The binder covered a surface made of an acidic-ended helix near the target's N-terminus, the exposed edge of a neighbouring β-strand, and an acidic stretch to one side. The target was a regulator of ribonuclease activity B domain-containing protein from Cellvibrio, and the binder was a nanobody.

Target sequence: MEFPNDDDGGLLQMLHEHGIDLTAPMDLEFGVHCPDEATALQIETALQAAGYKAHALYDEGDLEEGEVMTAENEESWPFWAVVVFINMVPEYHEIQRIQAHLNELAGPLGGKSDGWGAVIE

Starting nanobody: QVQLQESGGGLVQAGGSLRLSCAASGFTISTYLMGWYRQAPGKEREFVAAIDSKSSIAYADSVKGRFTISRDNAKNTVYLQMNSLKPEDTAVYYCAASDVEDGSSPDYWGQGTQVTVSS

Modelled complex:
């Protein structure tokens, strides 16, 4: 299999090179980053109405116990998200299409597609 | 000069936690596919986790639910939070960076940090 030289193509190529069968369905998670709880709930509703299995959640972040939020550790802060669960063949164009569709639905509400995830077996 | 420097390894009892850091210098990680790999004595190096520039993430099945990869672009650093550690997690852990525009093979590797999990 050949993949484009971009972020999603690179991740798929890496999985392929480690012997993962990318022709078989697998459980994928697509993330939508949300600015707050109210936005996450609105986006969850919009994605469910579009037919997605979507759930708003609060990601507790990566701060250690006793660590406080500062400008220097912002990427470790807690945040709100909507996660979309899809069992699918991880085909490059379909992964791209789903992320674009999530941005189309969530963007006007202040959300942003925030990548996807897979478990390697 | 490009460098990846891992830190945070050590000796820990089974069930414990460690947080690995990989600080990059000489390039900006924000556009790279960043990954963690490990190699136990007598075994081939194996994939652990990867995160790309859009926060897409992959985990090896053996670490899903226990390990979390993250990145802090402002600090030019990638992390691996390792919880519920098991003796089979004992290995040297390596950070790697790939410029996906040139393919997915790592362009840069760190020197590694030892993680030892005792029973």
């Amino acid at each position: 299999m050949e993949f484009p030289n971009d972020d999603d193509g690179g991740l798929l190529q890496m999985l392929h090179e480690h012997g993962i069968d990318l022709t078989a369905p697998m459980d994928l998670e697509f993330g939508v980053h949300c600015p707050d709880e109210a936005t996450a709930l609105q986006i969850e509703t919009a994605l469910q109405a579009a037919g997605y299995k979507a759930h708003a959640l609060y990601d507790e972040g990566d701060l250690e116990e006793g660590e406080v939020m500062t400008a220097e550790n912002e990427e470790s802060w807690p945040f709100w998200a909507v996660v979309v669960f899809i069992n699918m063949v991880p085909e490059y164009h379909e992964i791209q299409r789903i992320q674009a569709h999530l941005n189309e639905l969530a963007g006007p509400l202040g959300g942003k597609s925030d990548g996807w995830g897979a478990v390697i077996e | 000069q490009v460098q990846l420097q891992e830190s945070g390894g050590g000796l820990v009892q089974a069930g414990g936690s460690l947080r690995l850091s990989c600080a990059a210098s000489g390039f900006t990680i924000s556009t790279y596919l960043m990954g963690w790999y490990r190699q136990a004595p007598g075994k081939e190096r194996e994939f652990v986790a990867a995160i790309d520039s859009k926060s897409s993430i992959a985990y090896a099945d053996s670490v899903k639910g226990r390990f979390t990869i993250s990145r802090d672009n402002a600090k030019n650093t990638v992390y691996l939070q390792m919880n519920s550690l098991k003796p089979e997690d004992t290995a040297v852990y390596y950070c790697a960076a790939s410029d996906v525009e040139d393919g997915s093979s790592p362009d840069y590797w760190g020197q590694g940090t030892q993680v030892t999990v005792s029973s």

All structures and binding effects described here were computed, not measured. Numbering is sequential along each chain and follows no antibody scheme. Every replacement was made in the binder, and each variant was compared with the current lead, the best design up to that point.

Initially, binder Ile57, Tyr59 and Asp61 paired backbone to backbone with the target strand at Trp116, Ala118 and Ile120. Binder residues 52 to 54, in CDR2, met target Asp7, while CDR3 lay along the helix.

The CDR3 pair p.Glu101Lys and p.Ser104Ile was evaluated for its effect on binding, and the prediction was strongly favorable. Ile104 gave up serine's hydrogen bond to target Glu17 but rested against target Gly10, Gln13, Met14 and Glu17. Lys101 lost a backbone hydrogen bond to target Asn5 and only grazed it. Broader packing or a better charge match to this acidic target may have helped, but the two were not separated. Both replacements were carried forward.

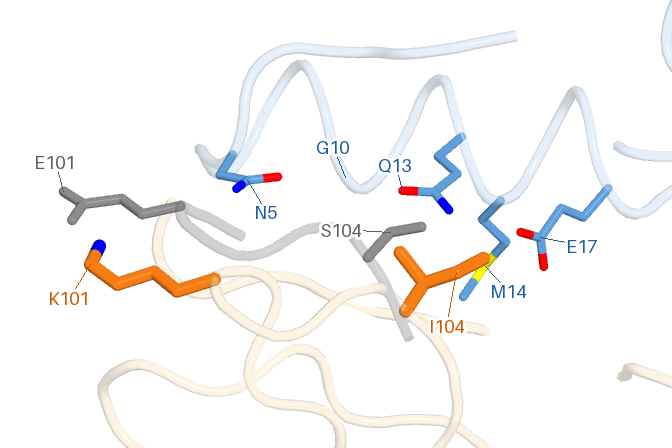
Replacements p.Glu101Lys and p.Ser104Ile, with old side chains gray, new ones orange, and target Asn5, Gln13, Met14 and Glu17 blue. These views use one predicted model apiece and draw its polar contacts as dashes; the description keeps to bonds found in a majority of the models.

Per the model, binding after p.Asp52Asn and p.Ser56Val moved sharply downward relative to the current lead. Binder Asp52 had sat near the like charges of target Asp7 and Asp8, and Ser56 had hydrogen-bonded to the backbone of target Trp116. Valine lacks the hydroxyl for that bond, a possible cause, although the variant could not be placed reliably.

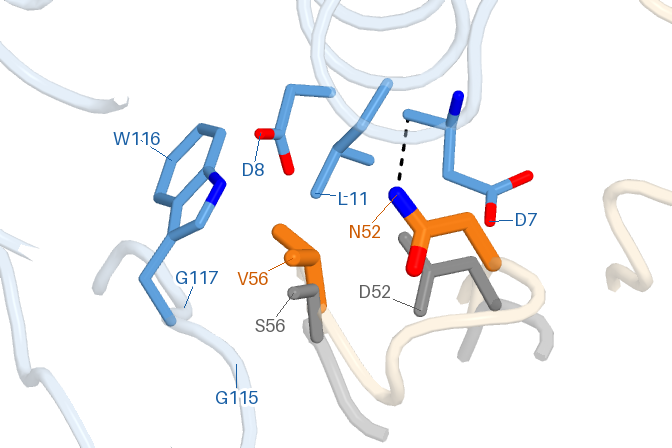
Replacements p.Asp52Asn and p.Ser56Val beside target Asp7, Asp8 and Trp116.

With p.Lys54Pro and p.Ile104Asp in the binder, affinity was expected to fall steeply. Lys54 had formed a salt bridge with target Asp8, and Ile104 had lain against the helix. No dependable complex emerged, but removing a positive charge and adding a negative one near target Glu17 could both have suited this surface poorly.

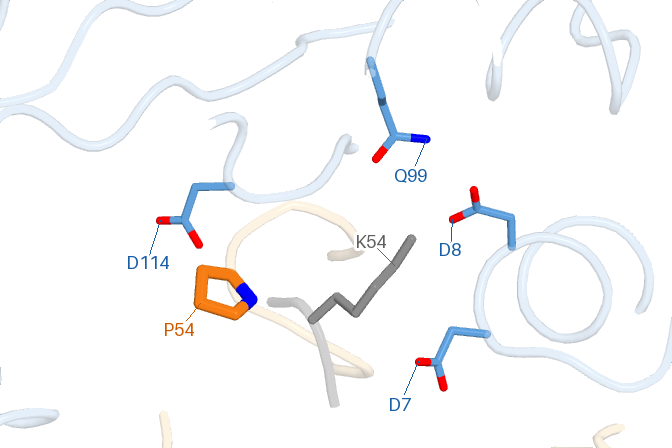
Replacement p.Lys54Pro, overlaid on the earlier pose, near target Asp7 and Asp8.

In silico, p.Lys54Tyr with p.Ile104Tyr greatly lowered affinity. The binding geometry was left uncertain. Tyrosine could not have kept the salt bridge from binder position 54 to target Asp8, and its ring may have been too bulky where Ile104 had met the helix.

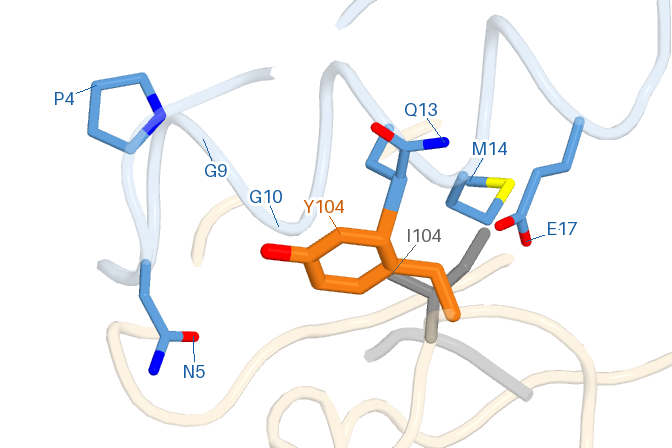
Replacement p.Ile104Tyr with target Gly10, Gln13, Met14 and Glu17.

When p.Gly103Pro was assessed for binding, the computed verdict was strongly favorable. Glycine had made no steady contact, whereas proline settled against target Gly10, Gln13 and Met14, taking over the first two from binder Ile104. Its ring probably supplied a compact nonpolar surface while stiffening CDR3. This variant became the current lead.

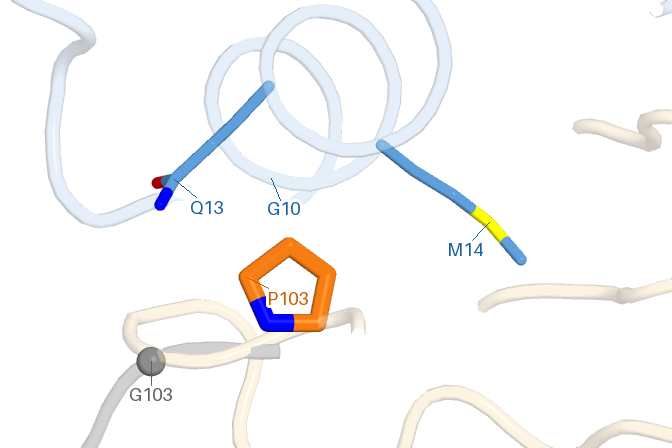
Replacement p.Gly103Pro by target Gly10, Gln13 and Met14, with the old binder overlaid on the new pose.

Modelled binding after p.Ala58Tyr and p.Lys101Leu dropped far below that of the current lead. Binder Ala58 had touched target Ile120, and Lys101 had touched target Asn5. With no trustworthy structure for the variant, crowding by tyrosine beside the paired strands and loss of the lysine charge both remained possible explanations.

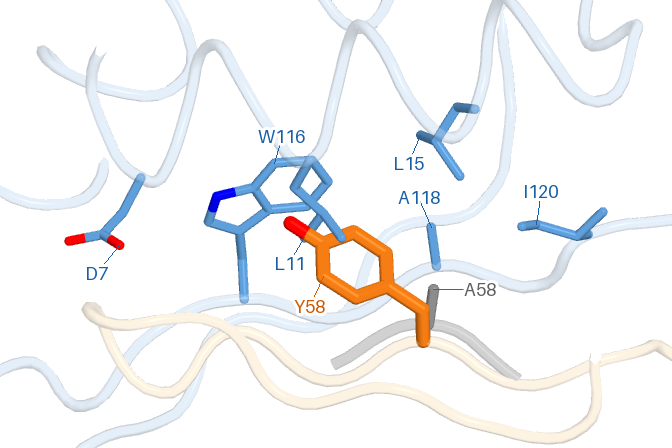
Replacement p.Ala58Tyr, overlaid on the earlier pose, near target Leu11, Leu15 and Ile120.

A binder carrying p.Ser53Tyr and p.Ser56Asp was predicted to lose much of its affinity. These CDR2 serines had hydrogen-bonded to target Asp7 and the target Trp116 backbone, respectively. The new contacts were unresolved, but a large ring and an extra negative charge seemed poor substitutes for small hydroxyl groups beside an acidic patch.

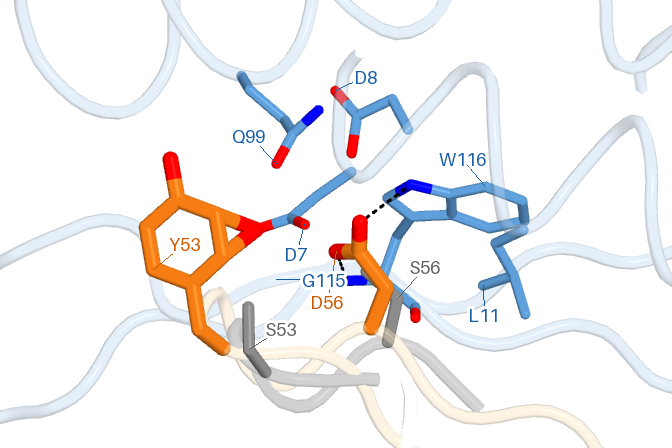
Replacements p.Ser53Tyr and p.Ser56Asp with target Asp7, Asp8 and Trp116.

In silico, the converse pair, p.Ser53Asp and p.Ser56Tyr, also reduced affinity severely. The same two hydrogen bonds were at stake, and no credible placement was found. Aspartate may have been repelled by target Asp7, while tyrosine may have crowded the strand edge.

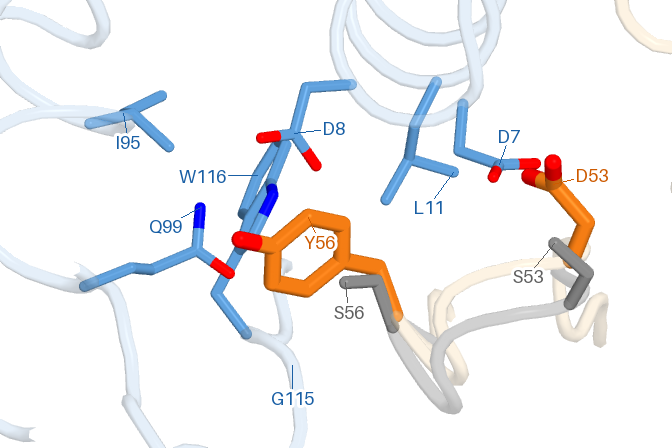
Replacements p.Ser53Asp and p.Ser56Tyr, overlaid on the earlier pose, near target Asp7 and Trp116.

The pair p.Asp52Pro and p.Tyr59Asp was evaluated for binding, and the prediction was unfavorable. Pro52 added contacts with target Leu11 and Trp116, but the binder shifted. Its residue 59 lost the backbone pairing with target Ala118 and Ile120 and instead made a backbone hydrogen bond to the target's own Asp59, bringing like charges together. Disrupted strand pairing plausibly outweighed the new packing.

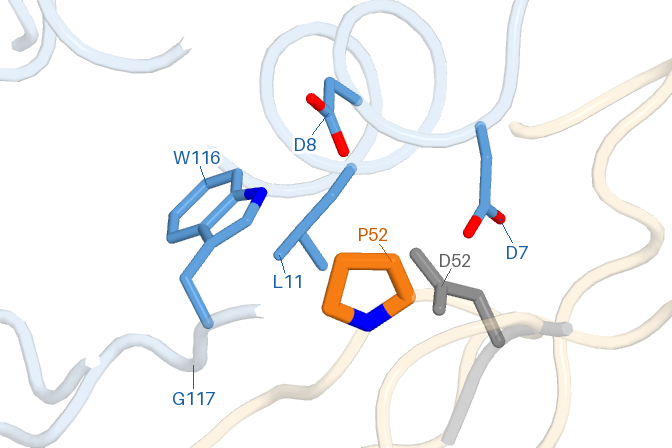
Replacement p.Asp52Pro with target Asp7, Leu11 and Trp116.

Per the model, p.Asp52Ile moved binding downward from the current lead. Isoleucine removed the repulsion with target Asp7 and Asp8 and reached target Leu11. However, binder Ser56 lost its hold on target Trp116, where binder Ser55 bonded instead. This rearrangement of CDR2 may have cost more than the charge relief returned.

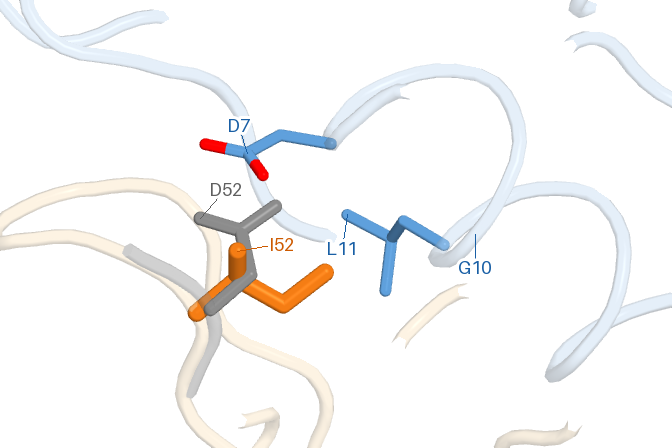
Replacement p.Asp52Ile with target Asp7, Gly10 and Leu11.

With p.Ser53Ile and p.Pro103Asn, the binder's affinity was expected to fall sharply. The variant had no well-defined bound position. It lacked both the hydroxyl that had bonded to target Asp7 and the ring that had fitted against the helix, and either loss could have mattered.

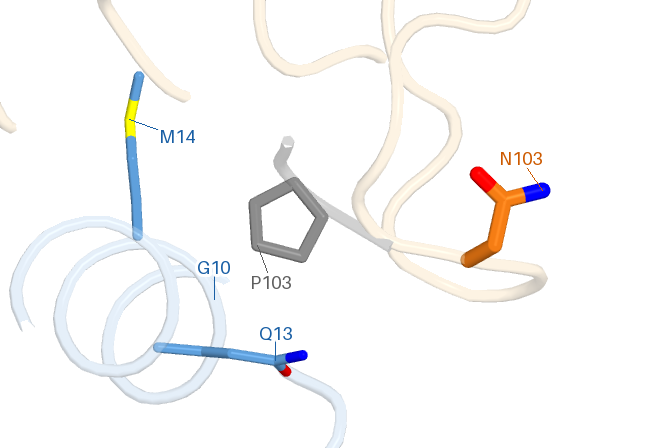
Replacement p.Pro103Asn, overlaid on the earlier pose, by target Gly10, Gln13 and Met14.

In silico, p.Ala58Leu with p.Ile104Ser raised affinity. Where alanine had reached only target Ile120, leucine also met target Leu11, Met14, Leu15 and Ala118, spanning the nonpolar groove between helix and strand. Ser104 traded isoleucine's packing for the original hydrogen bond to target Glu17. Filling the groove was a plausible benefit, although neither replacement was tested alone. Both entered the current lead.

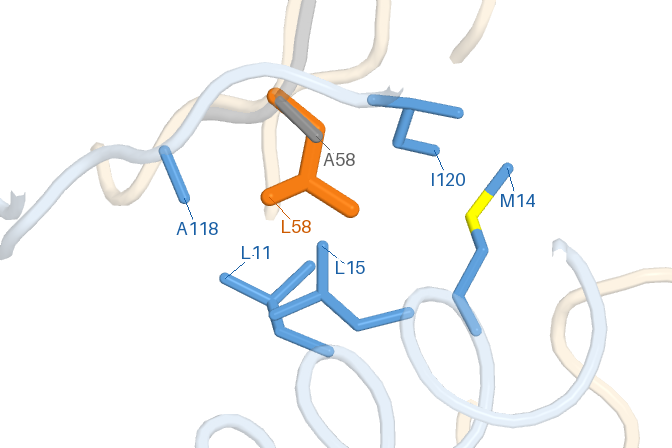
Replacement p.Ala58Leu among target Leu11, Met14, Leu15, Ala118 and Ile120.

When p.Leu58Trp was assessed for binding, the computed verdict was strongly unfavorable. Leucine's contacts across the groove gave way to a complex too uncertain to interpret. Since tryptophan is also hydrophobic, its size and rigid shape were the likelier problem.

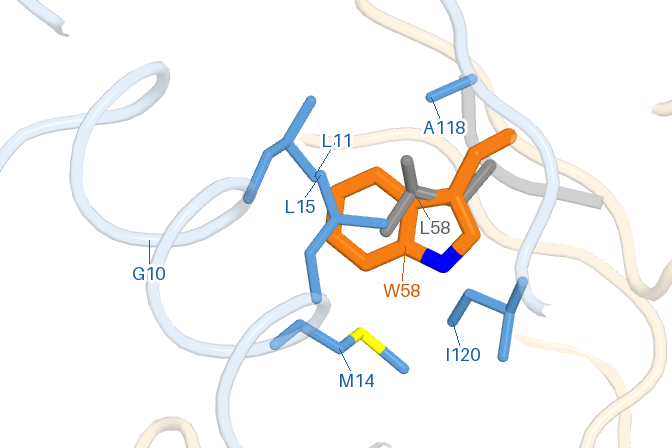
Replacement p.Leu58Trp, overlaid on the earlier pose, among target Leu11, Met14, Leu15 and Ile120.

Modelled binding after p.Ile57Val moved neither clearly up nor down. Valine kept the hydrogen bonds to target Trp116 and Ala118. These belonged to the backbone, so a slightly shorter β-branched side chain presumably mattered little. The current lead retained Ile57.

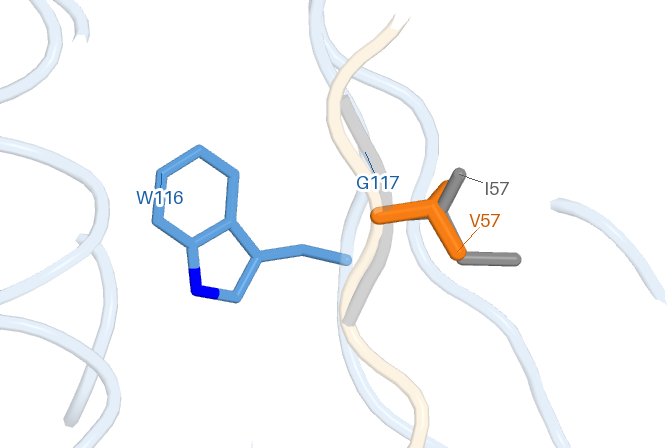
Replacement p.Ile57Val beside target Trp116 and Gly117.

A binder carrying p.Lys101Tyr was predicted to lose affinity. Tyrosine still touched target Asn5, but the backbone hydrogen bond that Lys101 had by then made with target Gln13 disappeared. That loss, or the removal of a positive charge facing an acidic protein, could account for the decline.

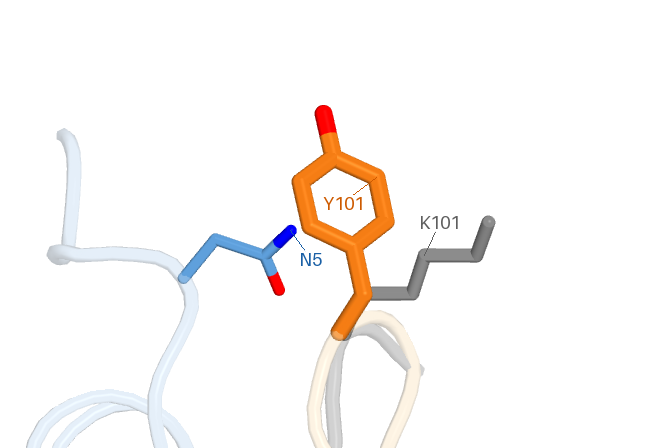
Replacement p.Lys101Tyr beside target Asn5.

In silico, p.Lys54His with p.Ser56Arg lowered affinity greatly. Lys54 had leaned on target Asp7, and Ser56 had nestled against target Gly115 and Trp116, bonding to the latter's backbone. No reliable arrangement was obtained. Arginine may have been too large for this site, despite a charge that complemented the target.

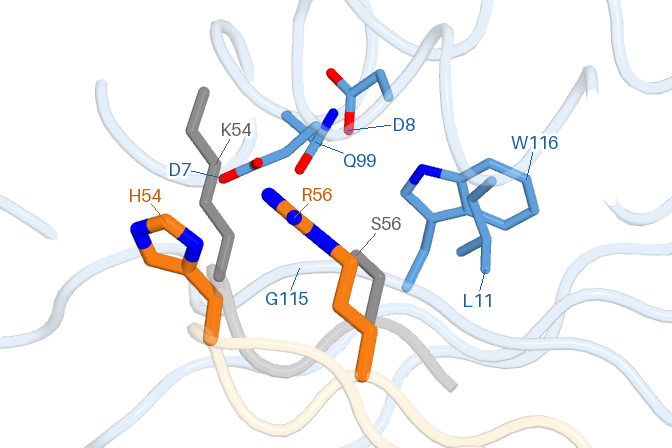
Replacements p.Lys54His and p.Ser56Arg with target Asp7, Asp8, Gly115 and Trp116.

Replacement p.Asp52Asn was evaluated alone, and the binding prediction was neutral. Asparagine removed the like-charge pairing and hydrogen-bonded to the backbone of target Asp7, while binder Ser55 gained a bond to target Asp114. The contacts did not explain why no benefit followed, and Asp52 was retained. The result pointed to p.Ser56Val as the liability in the earlier pair, although the background had since changed.

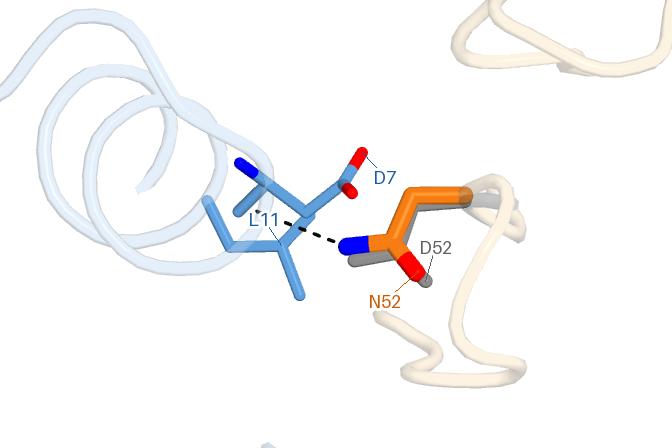
Replacement p.Asp52Asn with target Asp7 and Leu11.

Per the model, binding after p.Ser104Arg moved downward relative to the current lead. Serine had hydrogen-bonded to target Glu17, whereas arginine merely lay against it, without a salt bridge. An opposite charge apparently could not make up for a well-placed hydrogen bond.

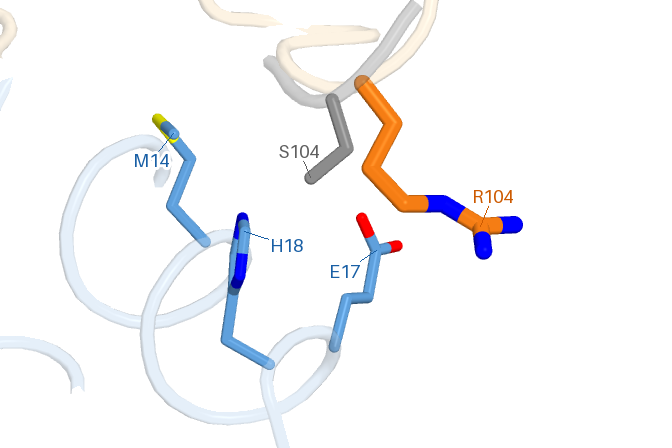
Replacement p.Ser104Arg with target Met14, Glu17 and His18.

With p.Leu58Tyr and p.Lys101Tyr in the binder, affinity was expected to fall steeply. Leu58 had filled the groove and Lys101 had engaged target Asn5 and Gln13, but their successors could not be positioned with confidence. Because p.Lys101Tyr alone had been less damaging, the aromatic ring at position 58 probably added to the loss.

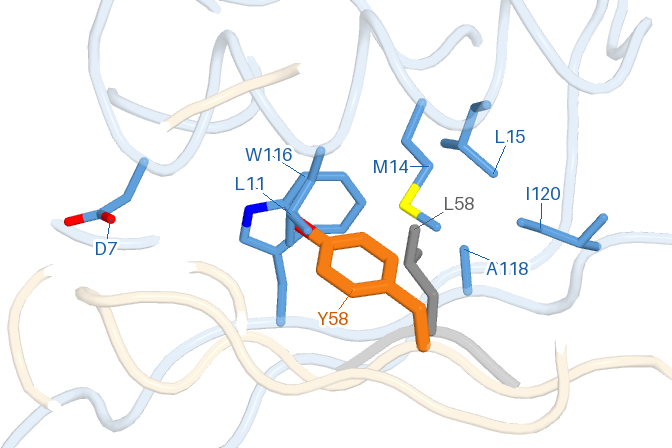
Replacement p.Leu58Tyr, overlaid on the earlier pose, among target Leu11, Met14, Leu15 and Ile120.

The best design overall was the variant that introduced p.Ala58Leu and restored Ser104. It differed from the start by p.Ala58Leu, p.Glu101Lys and p.Gly103Pro, and was predicted to bind far better, with a confidently modelled interface.

Final nanobody: QVQLQESGGGLVQAGGSLRLSCAASGFTISTYLMGWYRQAPGKEREFVAAIDSKSSILYADSVKGRFTISRDNAKNTVYLQMNSLKPEDTAVYYCAASDVKDPSSPDYWGQGTQVTVSS

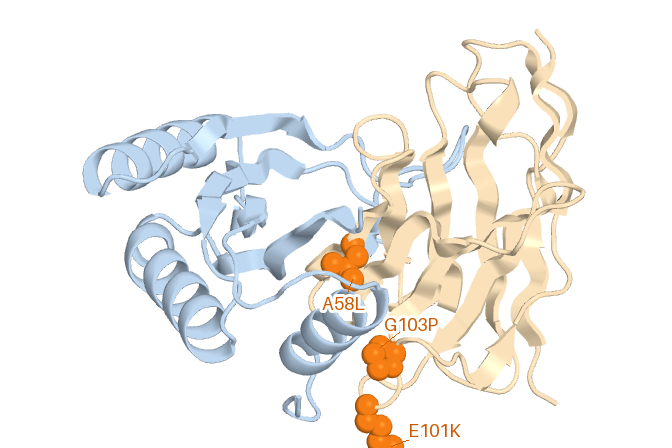
The final complex, with the target pale blue, the binder pale orange, and side chains that differ from the start as orange spheres.

The predictions favored a binder whose residues 57, 59 and 61 paired with the target's strand edge, with isoleucine and valine serving about equally at 57. Beside that pairing, position 58 was best served by a medium-sized aliphatic side chain, leucine, reaching into the groove. Along the target helix, the preferred CDR3 had proline at 103, the only gain traced to a single replacement, together with lysine at 101. Serine and isoleucine at 104 each appeared in improved variants.

In CDR2, the predictions favored polar aspartate or asparagine at 52 and the retention of Ser53, Lys54 and Ser56, although those three were only ever replaced in paired changes. They argued against aromatic rings at 58, isoleucine at 52, tyrosine at 101 and arginine at 104. Every variant that introduced an aspartate also fared worse, always alongside another replacement, yet added positive charge was no assurance of better predicted binding to this acidic target.